# Editing a minibinder against an MGMT family protein

The binder covers a patch of helices and loops on an MGMT family protein from Actinomycetota. The patch mixes small residues with a tyrosine, an aspartate and several arginines. The binder itself is a 74-residue minibinder. All structures and binding effects described here are predicted by computation, and none is measured in a laboratory.

Target sequence: MSRSTTLEQILTIVESIPAGRVTTYGSIADHVEGASARSVGHTLRTDGHEAPWWRVVNASGRPAPGVEQAARRHFSAEHTPLVEHGDGTYSVDLGAAMWQVSEGGGVDLGNRERIAATP

Starting binder sequence: SIKIEDIETVDDFLDFLYEYGGDVINIILKLLLSKFSKEDIEEIKEVFLEEDNFGFSEKTSSKILKIFEKALKN

Predicted structure:
Amino acid sequence: MSRSTTLEQILTIVESIPAGRVTTYGSIADHVEGASARSVGHTLRTDGHEAPWWRVVNASGRPAPGVEQAARRHFSAEHTPLVEHGDGTYSVDLGAAMWQVSEGGGVDLGNRERIAATP
Amino acid sequence: SIKIEDIETVDDFLDFLYEYGGDVINIILKLLLSKFSKEDIEEIKEVFLEEDNFGFSEKTSSKILKIFEKALKN
């Protein structure tokens, strides 16, 4: 498998994440042959500048290190639900914002139904 | 996502650490000692350093590196 094919699949998934929603590095990796959480992170850092890279977080809802402030501005603009922590950091409220990668987010209806029911 | 019971290789551990970050600091010493040789733990440490501590903050990186040193000491 070529790296451009893996890179394209990763970026295609990232482009599909709706505004106000997020997924995790590991969830993307689970849907791309040859990808790992680390390689997804690397792809976004090196080739993801034109994609909505802030919509990919770790399993705790935290954005990539070093871009927390830039990601915060995007989350604010998209009304992504956040949790503020006592140490001045934040995370995305995954219970409210998690988007399921499988085939456009239809497979895990629990998160989608909860989000859709919040007008 | 990455399940603890599925962590078998050096790369599995590194992907787990990358995905969960500082939130798993309390469990990774046990995981290292139960599933990995000292040679594996040295490789884990080397890769972590080569990948710029996965971009983690200085505080988080310091905690992780201390855990690697503890695991290497027994």

In the starting model, the binder's first helix lies against target Tyr25, the stretch from Ser36 to Gly41, and the loop around Ala59. Its third helix also reaches target Arg38. Each candidate is made from the template, meaning the best design so far, and is compared with it.

## Candidate 1: Y20S

Following Y20S, predicted affinity is maintained relative to the template. Binder Tyr20, in the first helix, rests against target Ala59, whereas the smaller serine only grazes target Asn58 and Ser60. The aromatic ring therefore seems to contribute little. The template keeps its tyrosine.

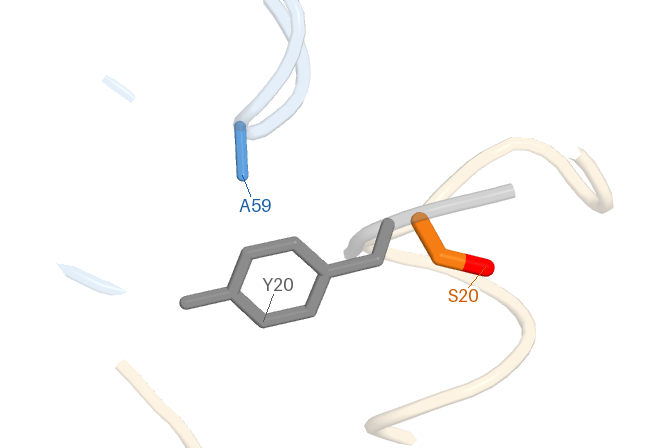
Y20S beside target Ala59, with the old side chain in gray, the new one in orange and the target in blue. These views use one predicted model apiece and draw its polar contacts as dashes; the text counts only contacts that most of the models share.

## Candidate 2: E8K

The E8K candidate is predicted to bind about as well as the template. This edit reverses a charge in a binder loop, but neither glutamate nor lysine makes lasting contact with the target, which probably explains the tolerance. The edit is not carried forward.

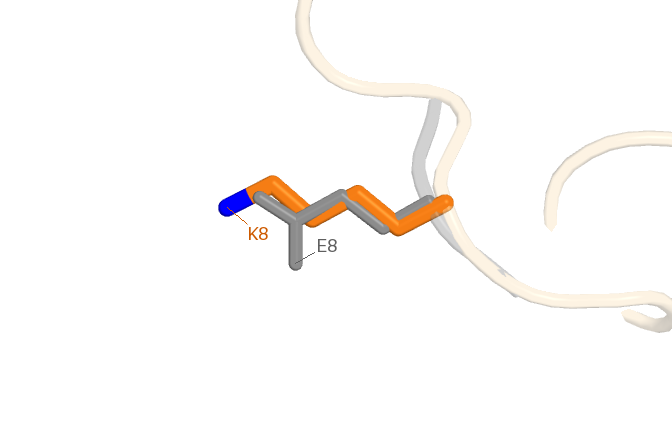
E8K, with no target residue near enough to be drawn.

## Candidate 3: E19D

Computationally, the binder carrying E19D binds less favorably than the template. Binder Glu19, in the first helix, hydrogen bonds to target Thr24 and the backbone of Gly26, and lies against Tyr25 and Ala59. Aspartate keeps the backbone-to-backbone hydrogen bond with target Ala59 and touches Ala37, but loses the other interactions.

The charge is unchanged, so the likely cause is reach, as aspartate is one methylene shorter. New packing of binder Asp23 against target Ser60 and Arg62 does not make up the difference, and Glu19 stays.

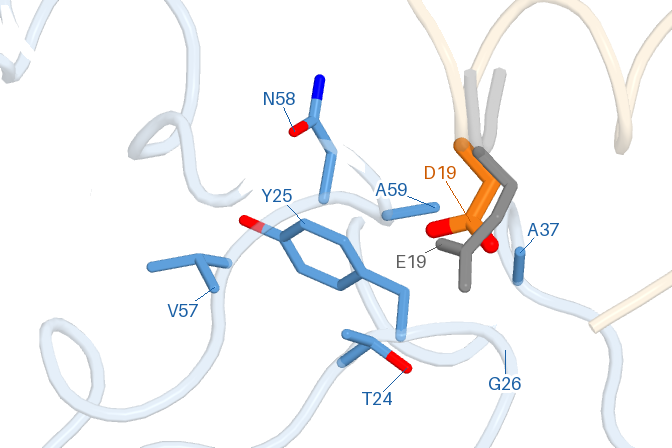
E19D among target residues including Thr24, Tyr25, Gly26, Ala37 and Ala59.

## Candidate 4: V47I

After V47I, the binder is expected to hold the target about as tightly as the template does. Binder Val47, in the third helix, only brushes target Arg38, and the slightly larger isoleucine has no consistent target contact. There appears to be little at stake in this swap, and the template is unchanged.

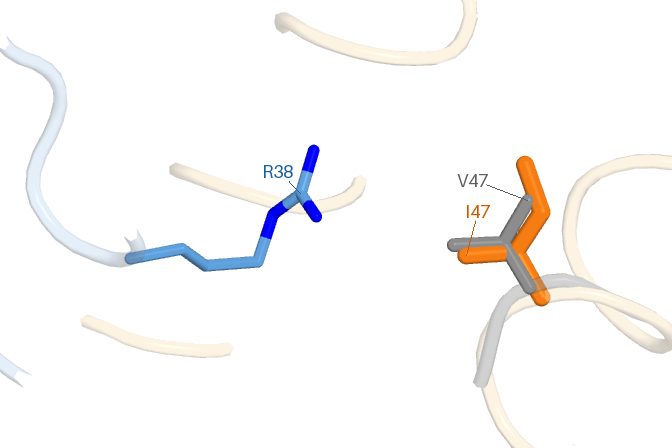
V47I near target Arg38.

## Candidate 5: F54N

Once F54N is introduced, the modelled interaction remains essentially unaltered. Binder Phe54 sits in a loop and leans on target Arg38, while asparagine makes only glancing contact with Arg38 and Pro65. An aromatic ring can pair well with arginine, but this particular pairing seems dispensable. The template retains Phe54.

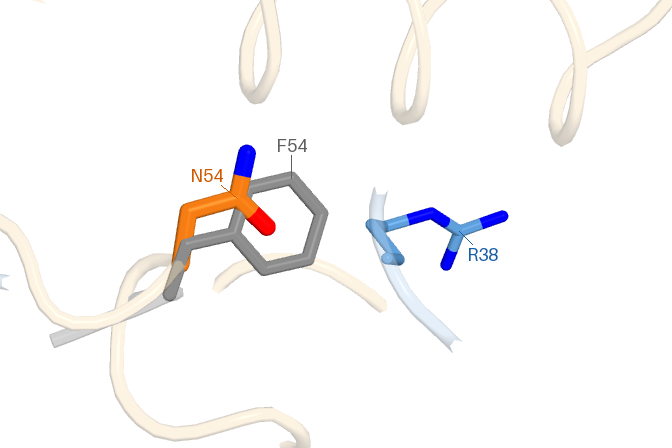
F54N beside target Arg38.

## Candidate 6: E19T

The edit is E19T, and the predicted outcome is a large decline in binding. The candidate cannot be placed reliably on the target, so threonine's contacts are unknown. Its short, branched, neutral side chain is unlikely to reproduce the hydrogen bonds from binder Glu19 to target Thr24 and Gly26, and it also suits a helix less well. Together with E19D, this suggests that the position needs glutamate's length. The edit is dropped.

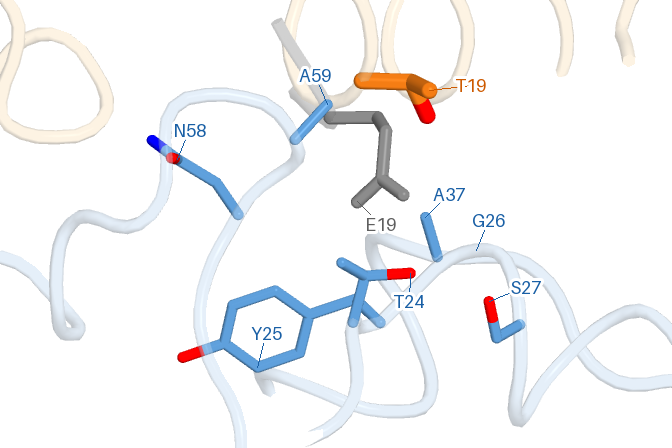
E19T with nearby target residues including Thr24, Tyr25, Gly26 and Ala59.

## Candidate 7: Y18W

With Y18W, predicted affinity increases over the template. Binder Tyr18, in the first helix, sits against target Tyr25, Ala37, Arg38 and Gly41. Tryptophan preserves these contacts, extends to target Pro65 and adds a hydrogen bond to the backbone of Ala37. The larger indole plausibly fills the space over the small alanine and glycine more fully, and its ring NH offers a donor for a backbone carbonyl.

Elsewhere, binder Glu19 gains contact with target Ala37, while binder Asp15 loses its salt bridge to target Arg38. This candidate becomes the template.

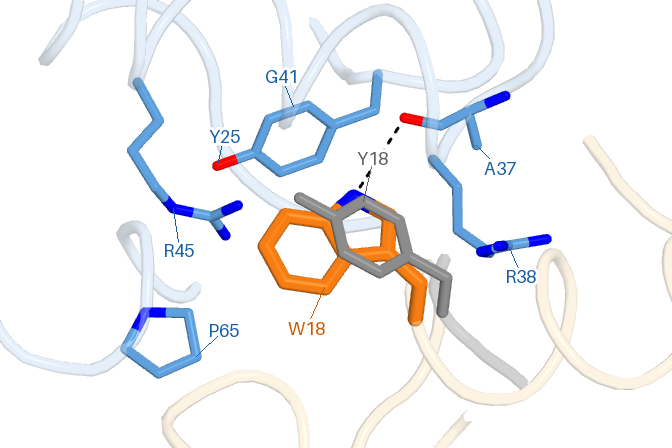
Y18W with target Tyr25, Ala37, Arg38, Gly41, Arg45 and Pro65.

## Candidate 8: D52F

Versus the template, D52F is predicted to bind far worse. Binder Asp52 is a loop residue with no persistent target contact, and phenylalanine merely skims target Pro65.

The larger changes occur elsewhere. Binder Trp18 loses its hydrogen bond to target Ala37, binder Asp15 its packing against target Arg38, and binder Phe56 its packing against target Pro65. New contacts join binder Trp18 to target His42 and binder Ser57 to target Asp87. A bulky hydrophobic residue may reshape the loop and shift how the whole binder sits. Asp52 is retained.

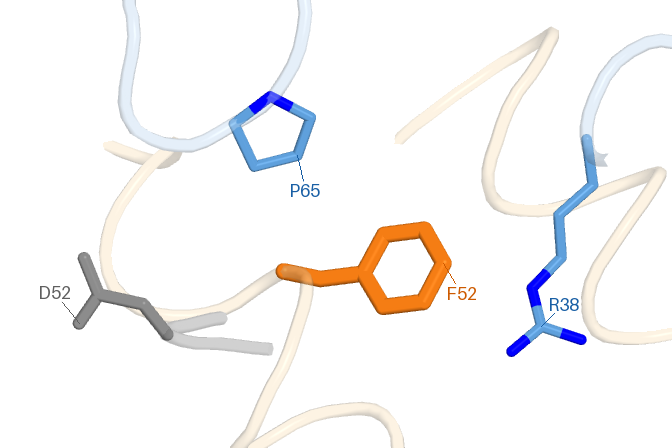
D52F near target Arg38 and Pro65, with the old binder laid onto the new pose.

## Candidate 9: V24I

In the computed comparison, V24I binds less favorably than the template. Neither valine nor isoleucine at this binder loop position maintains contact with the target, and the neighbouring binder Asp23 gains packing against target Ser60. The contacts do not explain the decline. The template keeps Val24.

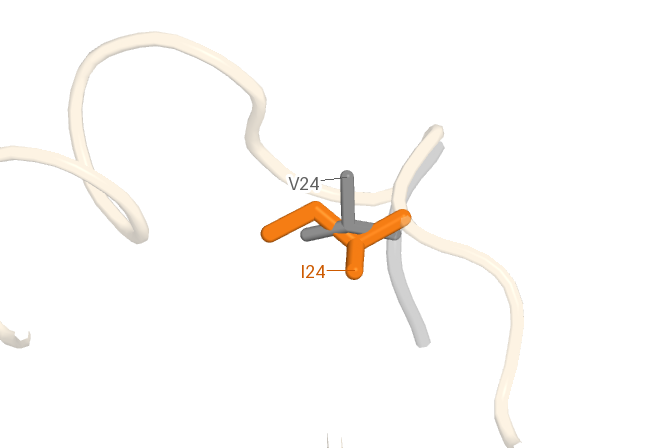
V24I, with no target residue within drawing range.

## Candidate 10: S1D

After S1D, the binder's predicted hold on the target is looser than the template's. Ser1, at the binder's N-terminus, hydrogen bonds through its backbone to target Asp30, and that contact disappears with aspartate. Repulsion between the two carboxylates is a plausible cause, since even a backbone contact can depend on the attached side chain. Ser1 stays.

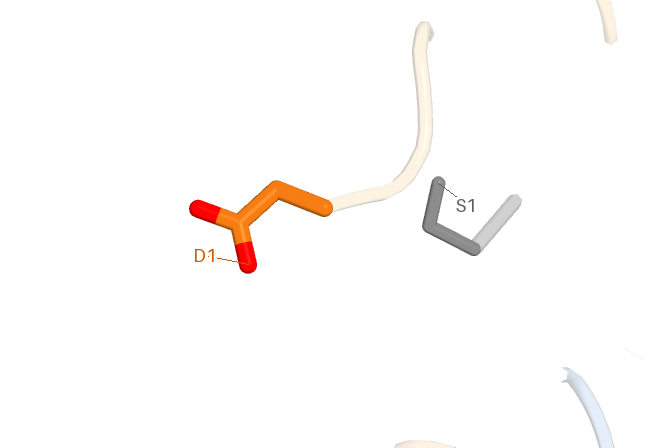
S1D, with the old binder laid onto the new pose and no target residue close enough to show.

## Candidate 11: F56K

Once F56K is introduced, the modelled interaction weakens. Binder Phe56, in a loop, lies against target Pro65, a common pairing of aromatic and proline rings. Lysine gives this up and only brushes target Asn58.

Binder Asp15, Trp18 and Glu19 also lose packing against target Arg38, Pro65 and Ala37, respectively. The phenylalanine may thus help seat the first helix as well as supplying its own contact. It remains in the template.

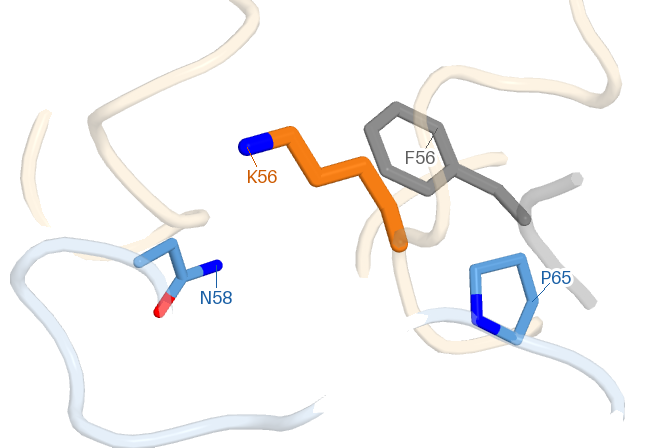
F56K with target Asn58 and Pro65.

## Candidate 12: E51Y

The binder receives E51Y, and the result is a steep decline in predicted binding. In the template, binder Glu51 extends from the third helix to form a salt bridge with target Arg38 and a hydrogen bond with His42. The tyrosine candidate has no dependable bound arrangement to inspect. A neutral ring cannot replace the salt bridge and may also crowd the site, although this edit alone does not separate charge from size. Glu51 is kept.

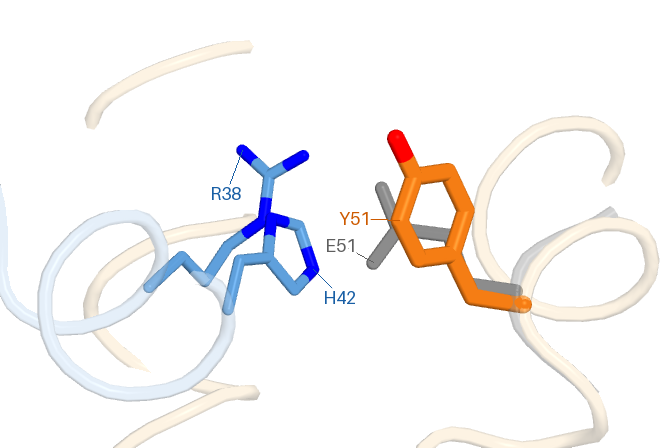
E51Y near target Arg38 and His42, with the candidate laid onto the earlier design's pose.

## Candidate 13: W18D

Following W18D, predicted affinity falls far below the template's. Binder Trp18 spans target Tyr25, Ala37, Arg38, Gly41 and Pro65, but with aspartate the binder's placement is uncertain. A small charged group presumably cannot cover this surface and is costly to bury, even beside an arginine. The order of tryptophan, then tyrosine, then aspartate fits a preference for a broad aromatic face. Trp18 stays.

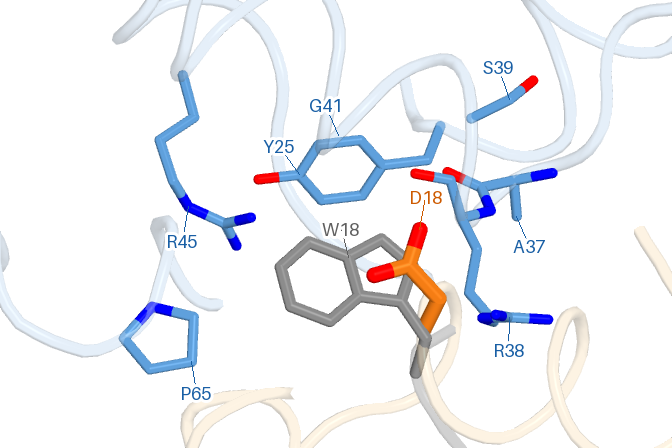
W18D laid onto the earlier design's pose, among target residues including Tyr25, Ala37, Arg38, Gly41 and Pro65.

## Candidate 14: G22P

Versus the template, G22P is predicted to bind far better. Binder Gly22, in the loop after the first helix, has no lasting target contact. Proline presses against target Arg62, and binder Glu19 gains contact with target Asn58.

Proline offers a nonpolar ring to the long arginine side chain and restricts a backbone that glycine leaves flexible. Both the added packing and a stiffer loop may contribute. This candidate, carrying Y18W/G22P, becomes the template.

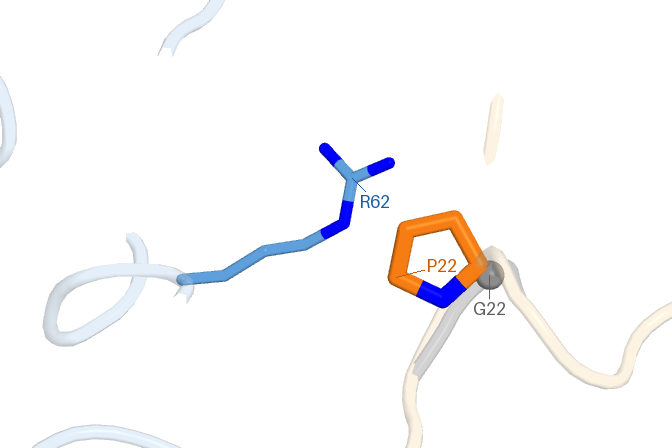
G22P beside target Arg62.

## Candidate 15: E8K

Computationally, the binder carrying E8K binds comparably to the updated template. As before, binder loop position 8 does not engage the target with either side chain, so its charge appears to matter little in either background. Glu8 is left in place.

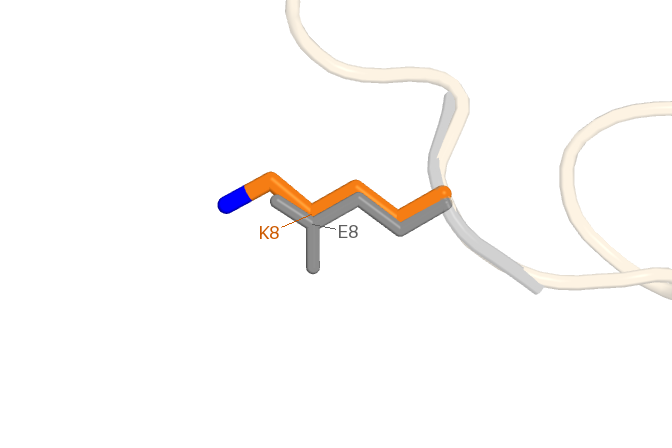
E8K, with no target residue close enough to appear.

## Candidate 16: E19D

After E19D, the binder is expected to grip the target more loosely than the template does. Binder Glu19 now lies against target Tyr25, Ala37, Asn58 and Ala59 and hydrogen bonds to the backbone of Gly26. Aspartate retains the contacts with target Ala37 and Ala59 and adds a hydrogen bond to the latter's backbone, but loses Tyr25, Gly26 and Asn58.

Both E19D candidates lose target Tyr25 and Gly26, which supports the inference that reaching this spot matters. The edit is again dropped.

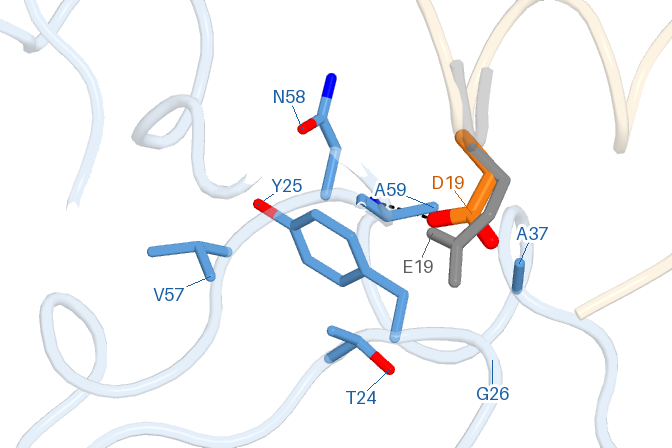
E19D with target residues including Tyr25, Gly26, Ala37, Asn58 and Ala59.

## Candidate 17: D15H

The edit is D15H, and the computed outcome is a large loss of binding. Binder Asp15, in the first helix, hydrogen bonds to target Ser36 and the backbone of Arg38, and also rests against that arginine. A compact carboxylate is well suited to accepting bonds from a hydroxyl and a backbone NH. Histidine, larger and mostly neutral, probably cannot do the same here, though there is no reliable model of its complex to confirm this. Asp15 is retained.

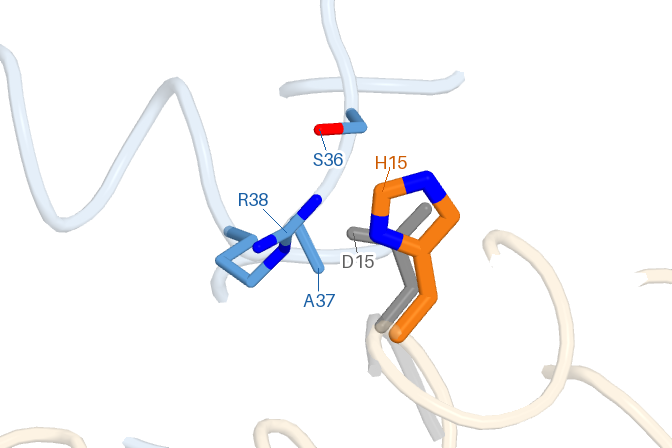
D15H with target Ser36, Ala37 and Arg38.

## The resulting design

The best design overall is candidate 14, which carries Y18W/G22P. It is predicted to bind far better than the starting binder, and its interface is modelled with confidence.

Final binder sequence: SIKIEDIETVDDFLDFLWEYGPDVINIILKLLLSKFSKEDIEEIKEVFLEEDNFGFSEKTSSKILKIFEKALKN

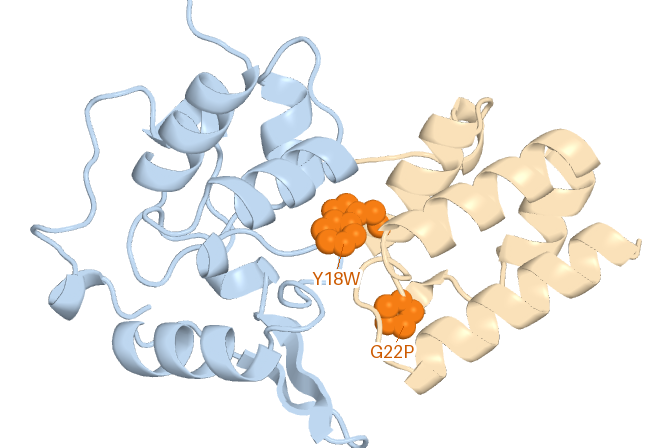
The whole final complex, with the target in pale blue, the binder in pale orange and the side chains changed by Y18W/G22P as orange spheres.

## What this target wants from a binder

The predictions favor an interface centred on binder positions 15, 18 and 19. Position 15 suits a small acidic hydrogen bond acceptor facing target Ser36 and the Arg38 backbone. Position 18 suits a large aromatic, with tryptophan the best of those tried, covering the target from Tyr25 to Pro65. Position 19 suits glutamate, which is long enough to reach the backbone of target Gly26.

Around this core, the models favor proline at binder position 22 against target Arg62, glutamate at position 51 paired with target Arg38, and phenylalanine at position 56 against target Pro65. Binder Asp11 and Asp23 also form salt bridges with target Arg38 and Arg62, respectively, though no candidate tests them. The edits tried at binder positions 8, 20, 47 and 54 make little predicted difference.

The predictions argue against shortening binder Glu19, replacing binder Asp15 or Glu51 with bulky rings, putting charged residues at aromatic positions 18 and 56, or placing an acidic N-terminal residue beside target Asp30. They also disfavor D52F and V24I, so a binder loop residue that makes no target contact is not necessarily free to change.